Designing a nanobody against a VRR-NUC domain protein

The surface that the binder comes to cover on this target, a VRR-NUC domain-containing protein from Actinomycetes, is made of short strands, their adjoining loops and nearby helices. All structures and binding effects here come from computation, not measurement.

Target: MSAWVRRNTAVESDVEKHLLAACRQAGFLCLKFTSPARSGVPDRALITKAATVFVELKRPGQTPRRQQEEMQKKMRRAGAVVANASTVAEVEALVDELVSFNENCPTLHETGLGS

Starting nanobody: EVQLVESGGGLVQAGDSLRLSCTASGRTGSIFNAAWFRQAPGKEREFVSVIRRLDGFTDYADSVRGRFSISADSAKNTVYLQMNSLKPEDTAVYYCAVSQSGNGVGLGYKTELYHWGQGTQVTVSS

Predicted starting complex, target first:
Amino acid sequence: MSAWVRRNTAVESDVEKHLLAACRQAGFLCLKFTSPARSGVPDRALITKAATVFVELKRPGQTPRRQQEEMQKKMRRAGAVVANASTVAEVEALVDELVSFNENCPTLHETGLGS
Amino acid sequence: EVQLVESGGGLVQAGDSLRLSCTASGRTGSIFNAAWFRQAPGKEREFVSVIRRLDGFTDYADSVRGRFSISADSAKNTVYLQMNSLKPEDTAVYYCAVSQSGNGVGLGYKTELYHWGQGTQVTVSS
Repeated sequence: MSAWVRRNTAVESDVEKHLLAACRQAGFLCLKFTSPARSGVPDRALITKAATVFVELKRPGQTPRRQQEEMQKKMRRAGAVVANASTVAEVEALVDELVSFNENCPTLHETGLGS
Repeated sequence: EVQLVESGGGLVQAGDSLRLSCTASGRTGSIFNAAWFRQAPGKEREFVSVIRRLDGFTDYADSVRGRFSISADSAKNTVYLQMNSLKPEDTAVYYCAVSQSGNGVGLGYKTELYHWGQGTQVTVSS
């Protein structure tokens, strides 16, 4: 019996590992985002108190750039925040901006929006 | 909290240009979106344009697309609306608005999560 090639042997990028670690450190929820019926959706959804941000992690040759750009345009027009990151530095900058933004965001109690 | 002061309104002729300014003070670090809305007499307040701080996204109502341009100067805590090729139908009180959260708000249609300035009158004569 030959050894199975694991379905998940695709290289996990250093960029994605850093995003997950930075989100964990910040207390942000970083969920894998998929849409079975739609191509070009961003890889991750970051849930924070102040904002939900969809993040496209650029991977060379994996999807056509036009499909991603068209989907991002649709998502932004529908009100979604969509960021792109391809380096560890870009991931750190994104998470740092979100940390700063959350530190300045009024609490749900202060806004009167119960949750 | 955040205070907003609009300026730059006035009386102009059809075809003219005008630039509105909105300066934010107070707790400006919590601003997620900045937007312009307008309200003509007897009508509901309607979306004009929005700029998002986090990703720089801008959008416009179809009635102003191609004529109006929104921009921001974060060093001055100021958002601008450049209005070109003005029409009498653009006559309204223009309100600067900010949102302090990006969650649960589709840009452009809902006013419930915005904080508002006092407004500045724009009148475009034919």

Numbering runs sequentially along each chain, not by an antibody scheme. Every swap is in one of the binder's three CDR loops, and each design is compared with the best so far, called the reference. The first reference is the starting nanobody, which has no reliable modelled placement on the target.

Problem: Is L54→R + F57→E + N103→M tolerated without loss of predicted affinity?

Solution: No, predicted affinity falls. Two CDR2 hydrophobic residues become charged and a CDR3 amide becomes nonpolar, but neither version docks convincingly, so contacts cannot explain why.

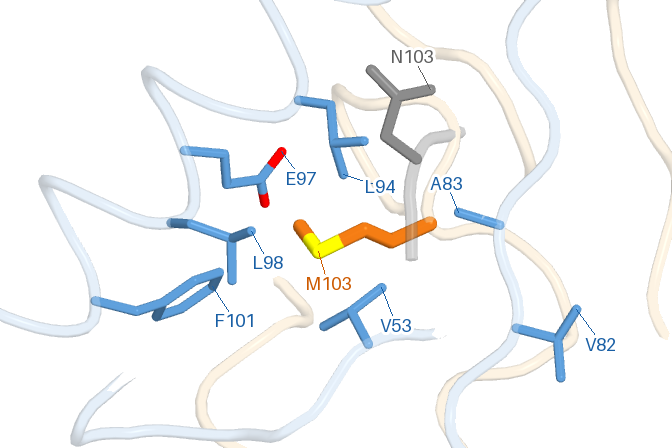
N103→M near target V53, L94 and F101, with the old binder laid onto the new pose; old side chains are gray, new ones orange and target residues blue. Each close-up shows one of several predicted models, with close polar atoms joined by dashes; some don't hold up in repeat predictions, and the text doesn't count them.

Problem: Could you say whether F57→V + D59→P + N103→V is favourable for binding?

Solution: It is predicted to be unfavourable. CDR2 gives up a ring and a charge, and again there is no trustworthy pose to interpret.

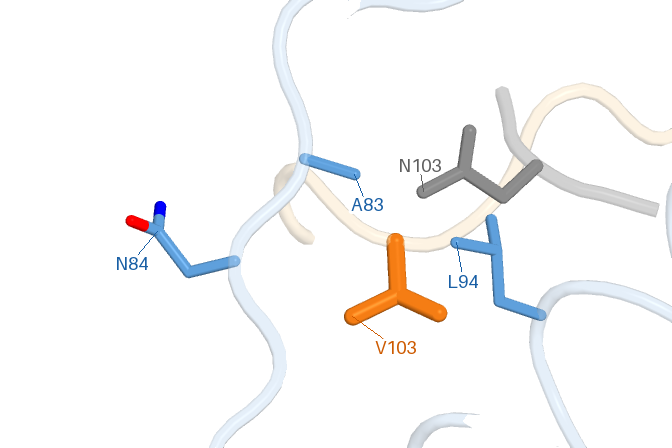
N103→V near target A83, N84 and L94, with the old binder laid onto the new pose.

Problem: Does L54→F + N103→Y raise, lower or preserve binding?

Solution: It raises predicted binding, and this design becomes the reference. A defined pose emerges, with F54 against target E97, L98 and F101. Y103 rests on target A50 and A51 and hydrogen-bonds to the backbone of T48, A51 and T52, and to the T52 side chain. Phenylalanine plausibly suits the greasy helix face, while tyrosine offers the loop both a ring and a hydroxyl. The credit is shared.

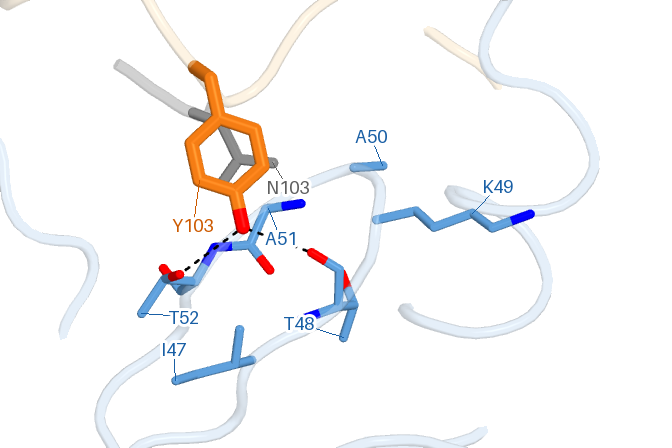
N103→Y beside target T48, A50, A51 and T52.

Problem: Is F32→Y + G102→L + K110→S expected to enhance or reduce affinity?

Solution: It is expected to reduce it greatly, and the pose becomes uncertain. In the reference, CDR1's F32 touches target V81 and F101, G102 makes a backbone hydrogen bond with target A50, and K110 has no lasting contact. A hydroxyl may be unwelcome in that nonpolar spot, or leucine may crowd the loop.

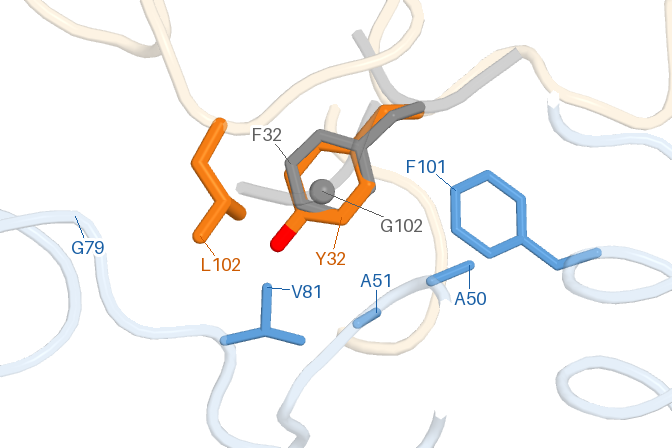
F32→Y + G102→L near target A50, V81 and F101.

Problem: Does D55→I + Y103→L make a better or a worse binder?

Solution: A much worse one is predicted, with no dependable pose. D55 forms a salt bridge with target R76, touches V81 and V82, and hydrogen-bonds to the V82 backbone. Isoleucine cannot supply that polar chemistry, nor can leucine replace Y103's hydroxyl, so either swap could be responsible.

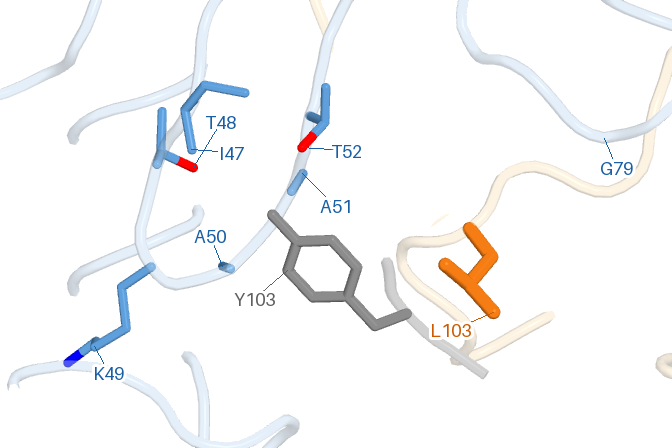
Y103→L beside target T48, A51 and T52.

Problem: Is the N33→A + G106→N + L113→Y version a better binder than the reference?

Solution: Yes, it is predicted to be better, and it becomes the reference. Positions 33 and 106 make no steady contact before or after, and binder position 113 loses its contact with the target's own L113. R53 also stops leaning on target E97, and Y103 loses its bonds to target T52. The contacts do not explain the gain.

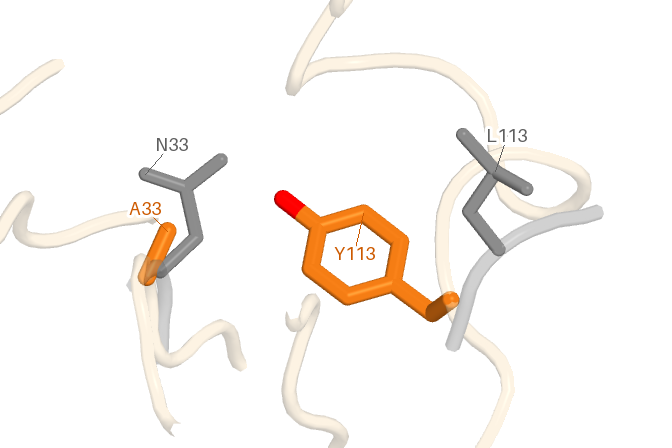
L113→Y + N33→A, with the old binder laid onto the new pose and no target residue close enough to draw.

Problem: Is R27→Y + G29→L + R53→N tolerated?

Solution: No, predicted affinity drops sharply and the placement turns unreliable. R27 lies against target N104 and bonds to its backbone, G29 only grazes the helix, and R53 pairs with target E97 while touching F101. Losing the arginines' reach and charge is a plausible cause.

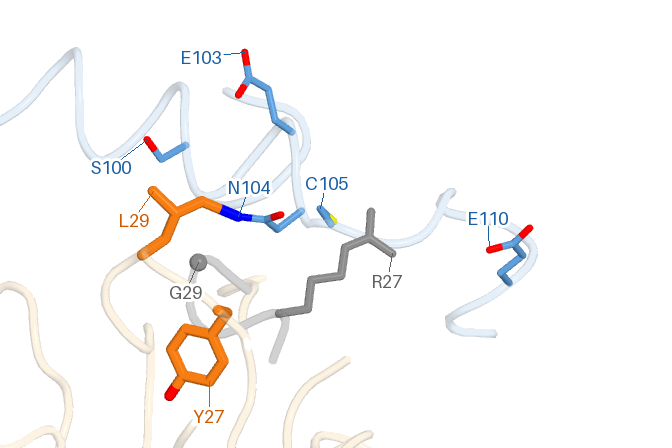
R27→Y + G29→L near target S100, E103 and N104.

Problem: Would R52→S + F54→T + D59→I be a favourable change?

Solution: It is computed to be very unfavourable, leaving no clear pose. R52 bonds to the target A80 backbone and touches V81, F54 covers target V53, V81, E97, L98 and F101, and D59 pairs with target R77. Serine and threonine are probably too short to stand in, and isoleucine has no charge.

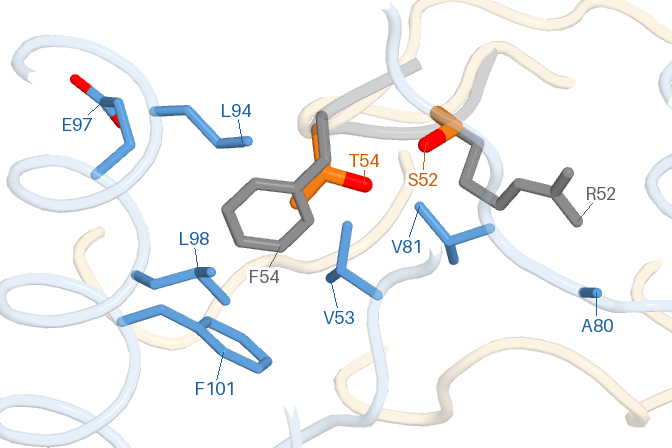
F54→T + R52→S near target A80, V81, L98 and F101, with the variant laid onto the earlier design's pose.

Problem: What does G29→S + F54→L + Y103→N do to binding?

Solution: It lowers predicted binding greatly, although a pose survives. S29 skims the target as glycine does. L54 loses target V53 and F101, while N103 keeps contact with A51 but trades tyrosine's hydrogen bonds for one to the T52 backbone. R27 no longer rests on target N104, and R52 nears the like-charged target R76. The smaller side chains seem to fill the site less well.

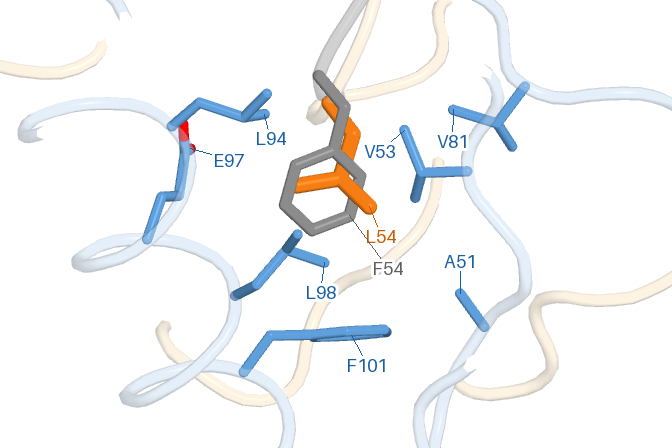
F54→L among target V53, V81, L98 and F101.

Problem: Is G29→L + Y109→R expected to enhance or reduce affinity?

Solution: Neither is expected, so the reference stays. L29 gains contact with target N104, while CDR3 position 109 stays unengaged. Leucine's acceptance here suggests that the arginine swaps were the trouble when G29→L appeared earlier.

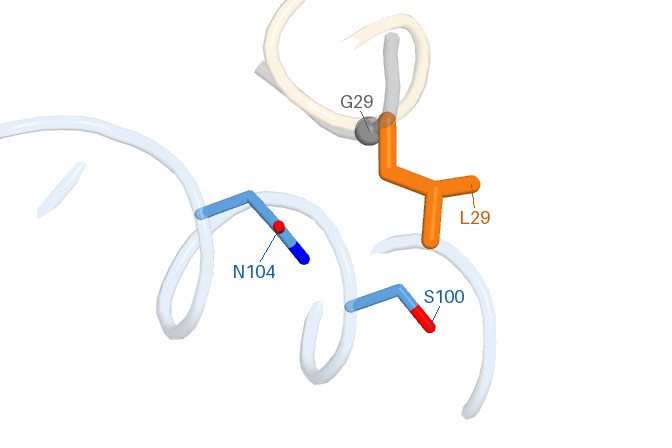
G29→L beside target S100 and N104.

Problem: Does S30→W + R53→V + G102→L give a better or a worse binder?

Solution: A far worse one is predicted, without a credible pose. S30 sits against target N104 and G102 brushes target A50, A51 and F101, so both may lack room for bulk. Valine also cannot make R53's salt bridge with target E97.

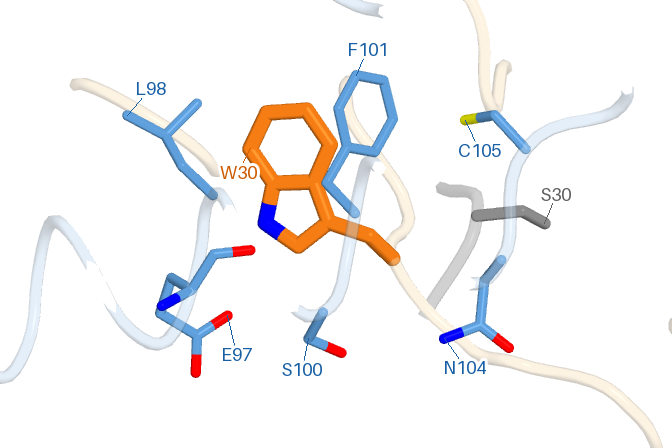
S30→W near target S100, F101 and N104, with the variant laid onto the earlier design's pose.

Problem: Does the F54→L + Y103→N version outperform the reference?

Solution: No, it is predicted to be much poorer. L54 misses target V53 and E97, N103 again loses target T48 and A50 while bonding to T52, and R27 lifts off target N104. With G29 untouched, undoing the aromatic pair is enough for a large loss, though each ring's share remains unknown.

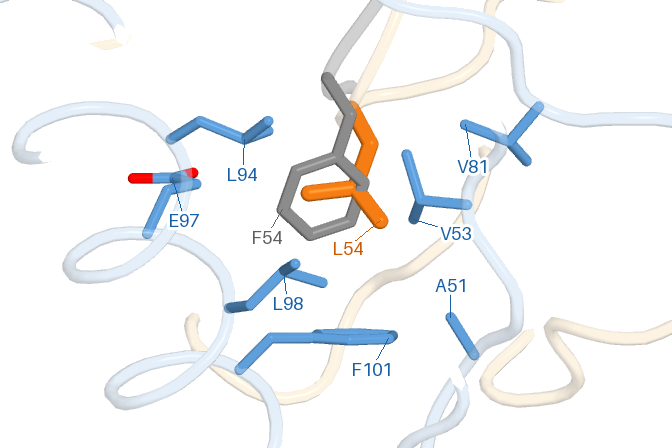
F54→L amid target V53, V81, E97 and L98.

Problem: Is I31→L + F54→L + Y103→F tolerated?

Solution: No, modelled affinity falls steeply and the pose is doubtful. I31 has only a glancing contact with target F101. The likelier costs are the smaller side chain at 54 and the missing hydroxyl at 103, which would otherwise bond to the target loop's backbone.

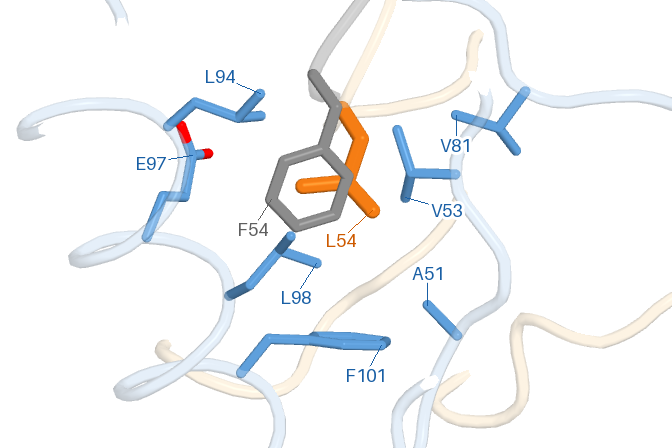
F54→L near target V81, L94, L98 and F101.

Problem: Is F32→Y + R53→Y + F57→L favourable for binding?

Solution: It is predicted to be strongly unfavourable, with no settled placement. The swaps add a hydroxyl beside target V81 and F101, remove the charge facing E97, and take F57's ring off target R76 and R77. Aromatic faces often suit arginine, but no single cause is isolated.

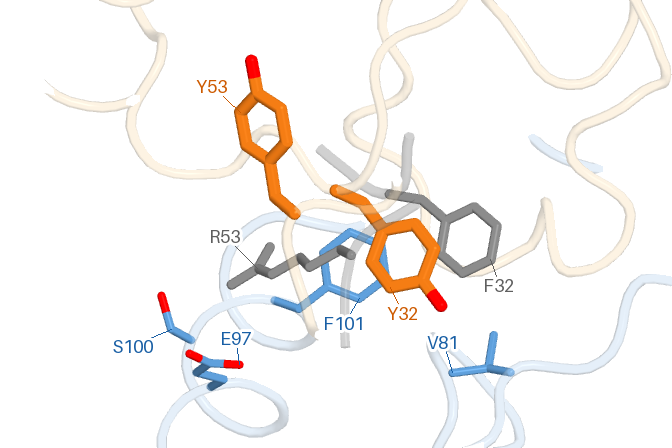
F32→Y + R53→Y near target V81, E97 and F101.

Problem: Does D59→E + Y109→R + Y114→D raise, lower or preserve binding?

Solution: It raises predicted binding, giving a new reference. Yet E59 loses the salt bridge to target R77, positions 109 and 114 make no steady contact before or after, and R52 approaches the like-charged target R76. The contacts leave the gain unexplained, but the R77 bridge appears dispensable.

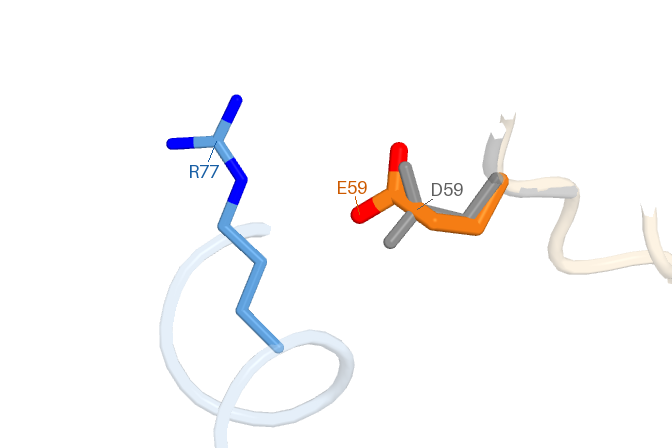
D59→E beside target R77.

Problem: Should R27→M + F32→M + F54→W enhance or reduce affinity?

Solution: A large reduction is expected, and confidence in the pose is lost. Methionine cannot reproduce R27's hydrogen bonds to target N104 and the E103 backbone, or F32's flat face. F54, which now also reaches target L94, may fit too snugly for tryptophan to replace it.

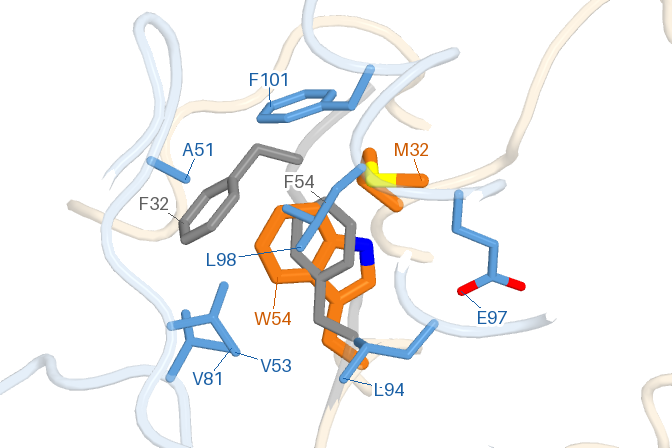
F54→W + F32→M near target V81, L94, L98 and F101.

Problem: Does G29→I + F54→L + F57→W make a better or a worse binder?

Solution: A much worse one is predicted. I29 only brushes target N104 and W57 keeps the contact with target R76, but L54 retains just L98 and F101. S30 gains target F101, while R27 and Q100 stop resting on target N104 and P106, respectively. Even with Y103 present, leucine seems to underfill the site, though the other swaps may contribute.

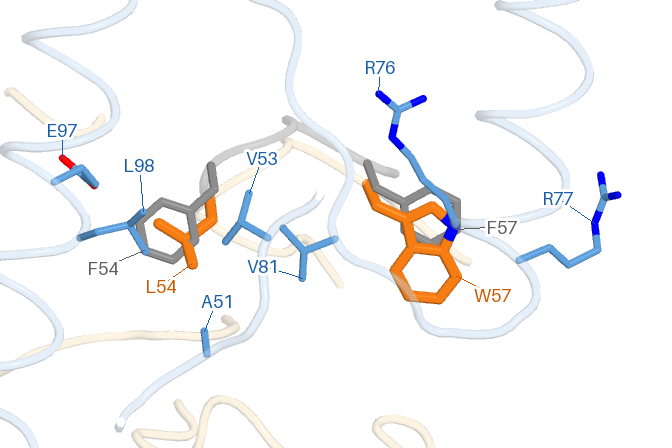
F54→L + F57→W near target R76, V81 and L98.

The best design overall carries N33→A + L54→F + D59→E + N103→Y + G106→N + Y109→R + L113→Y + Y114→D. It is predicted to bind far better than the start, with moderate confidence in its interface.

Final nanobody: EVQLVESGGGLVQAGDSLRLSCTASGRTGSIFAAAWFRQAPGKEREFVSVIRRFDGFTEYADSVRGRFSISADSAKNTVYLQMNSLKPEDTAVYYCAVSQSGYGVNLGRKTEYDHWGQGTQVTVSS

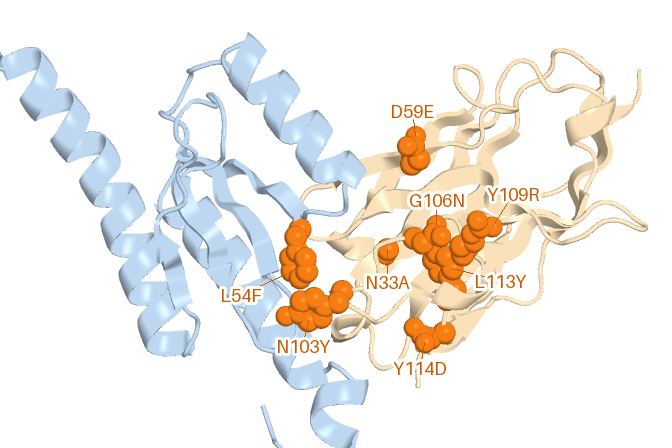
The final complex, with the target pale blue, the binder pale orange and side chains that differ from the start as orange spheres.

The predictions favour phenylalanine at binder position 54, covering the largely hydrophobic patch of target V53, V81, L94, L98 and F101, with F32 alongside. They also favour tyrosine at 103, whose ring lies on target A50 and A51 and which bonds to the loop backbone. Around these, the favoured design keeps D55 and F57 against target R76, R52 at the A80 backbone, R53 at E97, and R27 near E103 and N104.

Because the swaps come in groups, the warnings are inferences. The predictions argue against resizing F54, adding a hydroxyl at 32, removing the one at 103, placing bulk at 30 or 102, and stripping the polar side chains from 27, 52, 53 or 55. Positions 29, 59 and 109 appear more forgiving.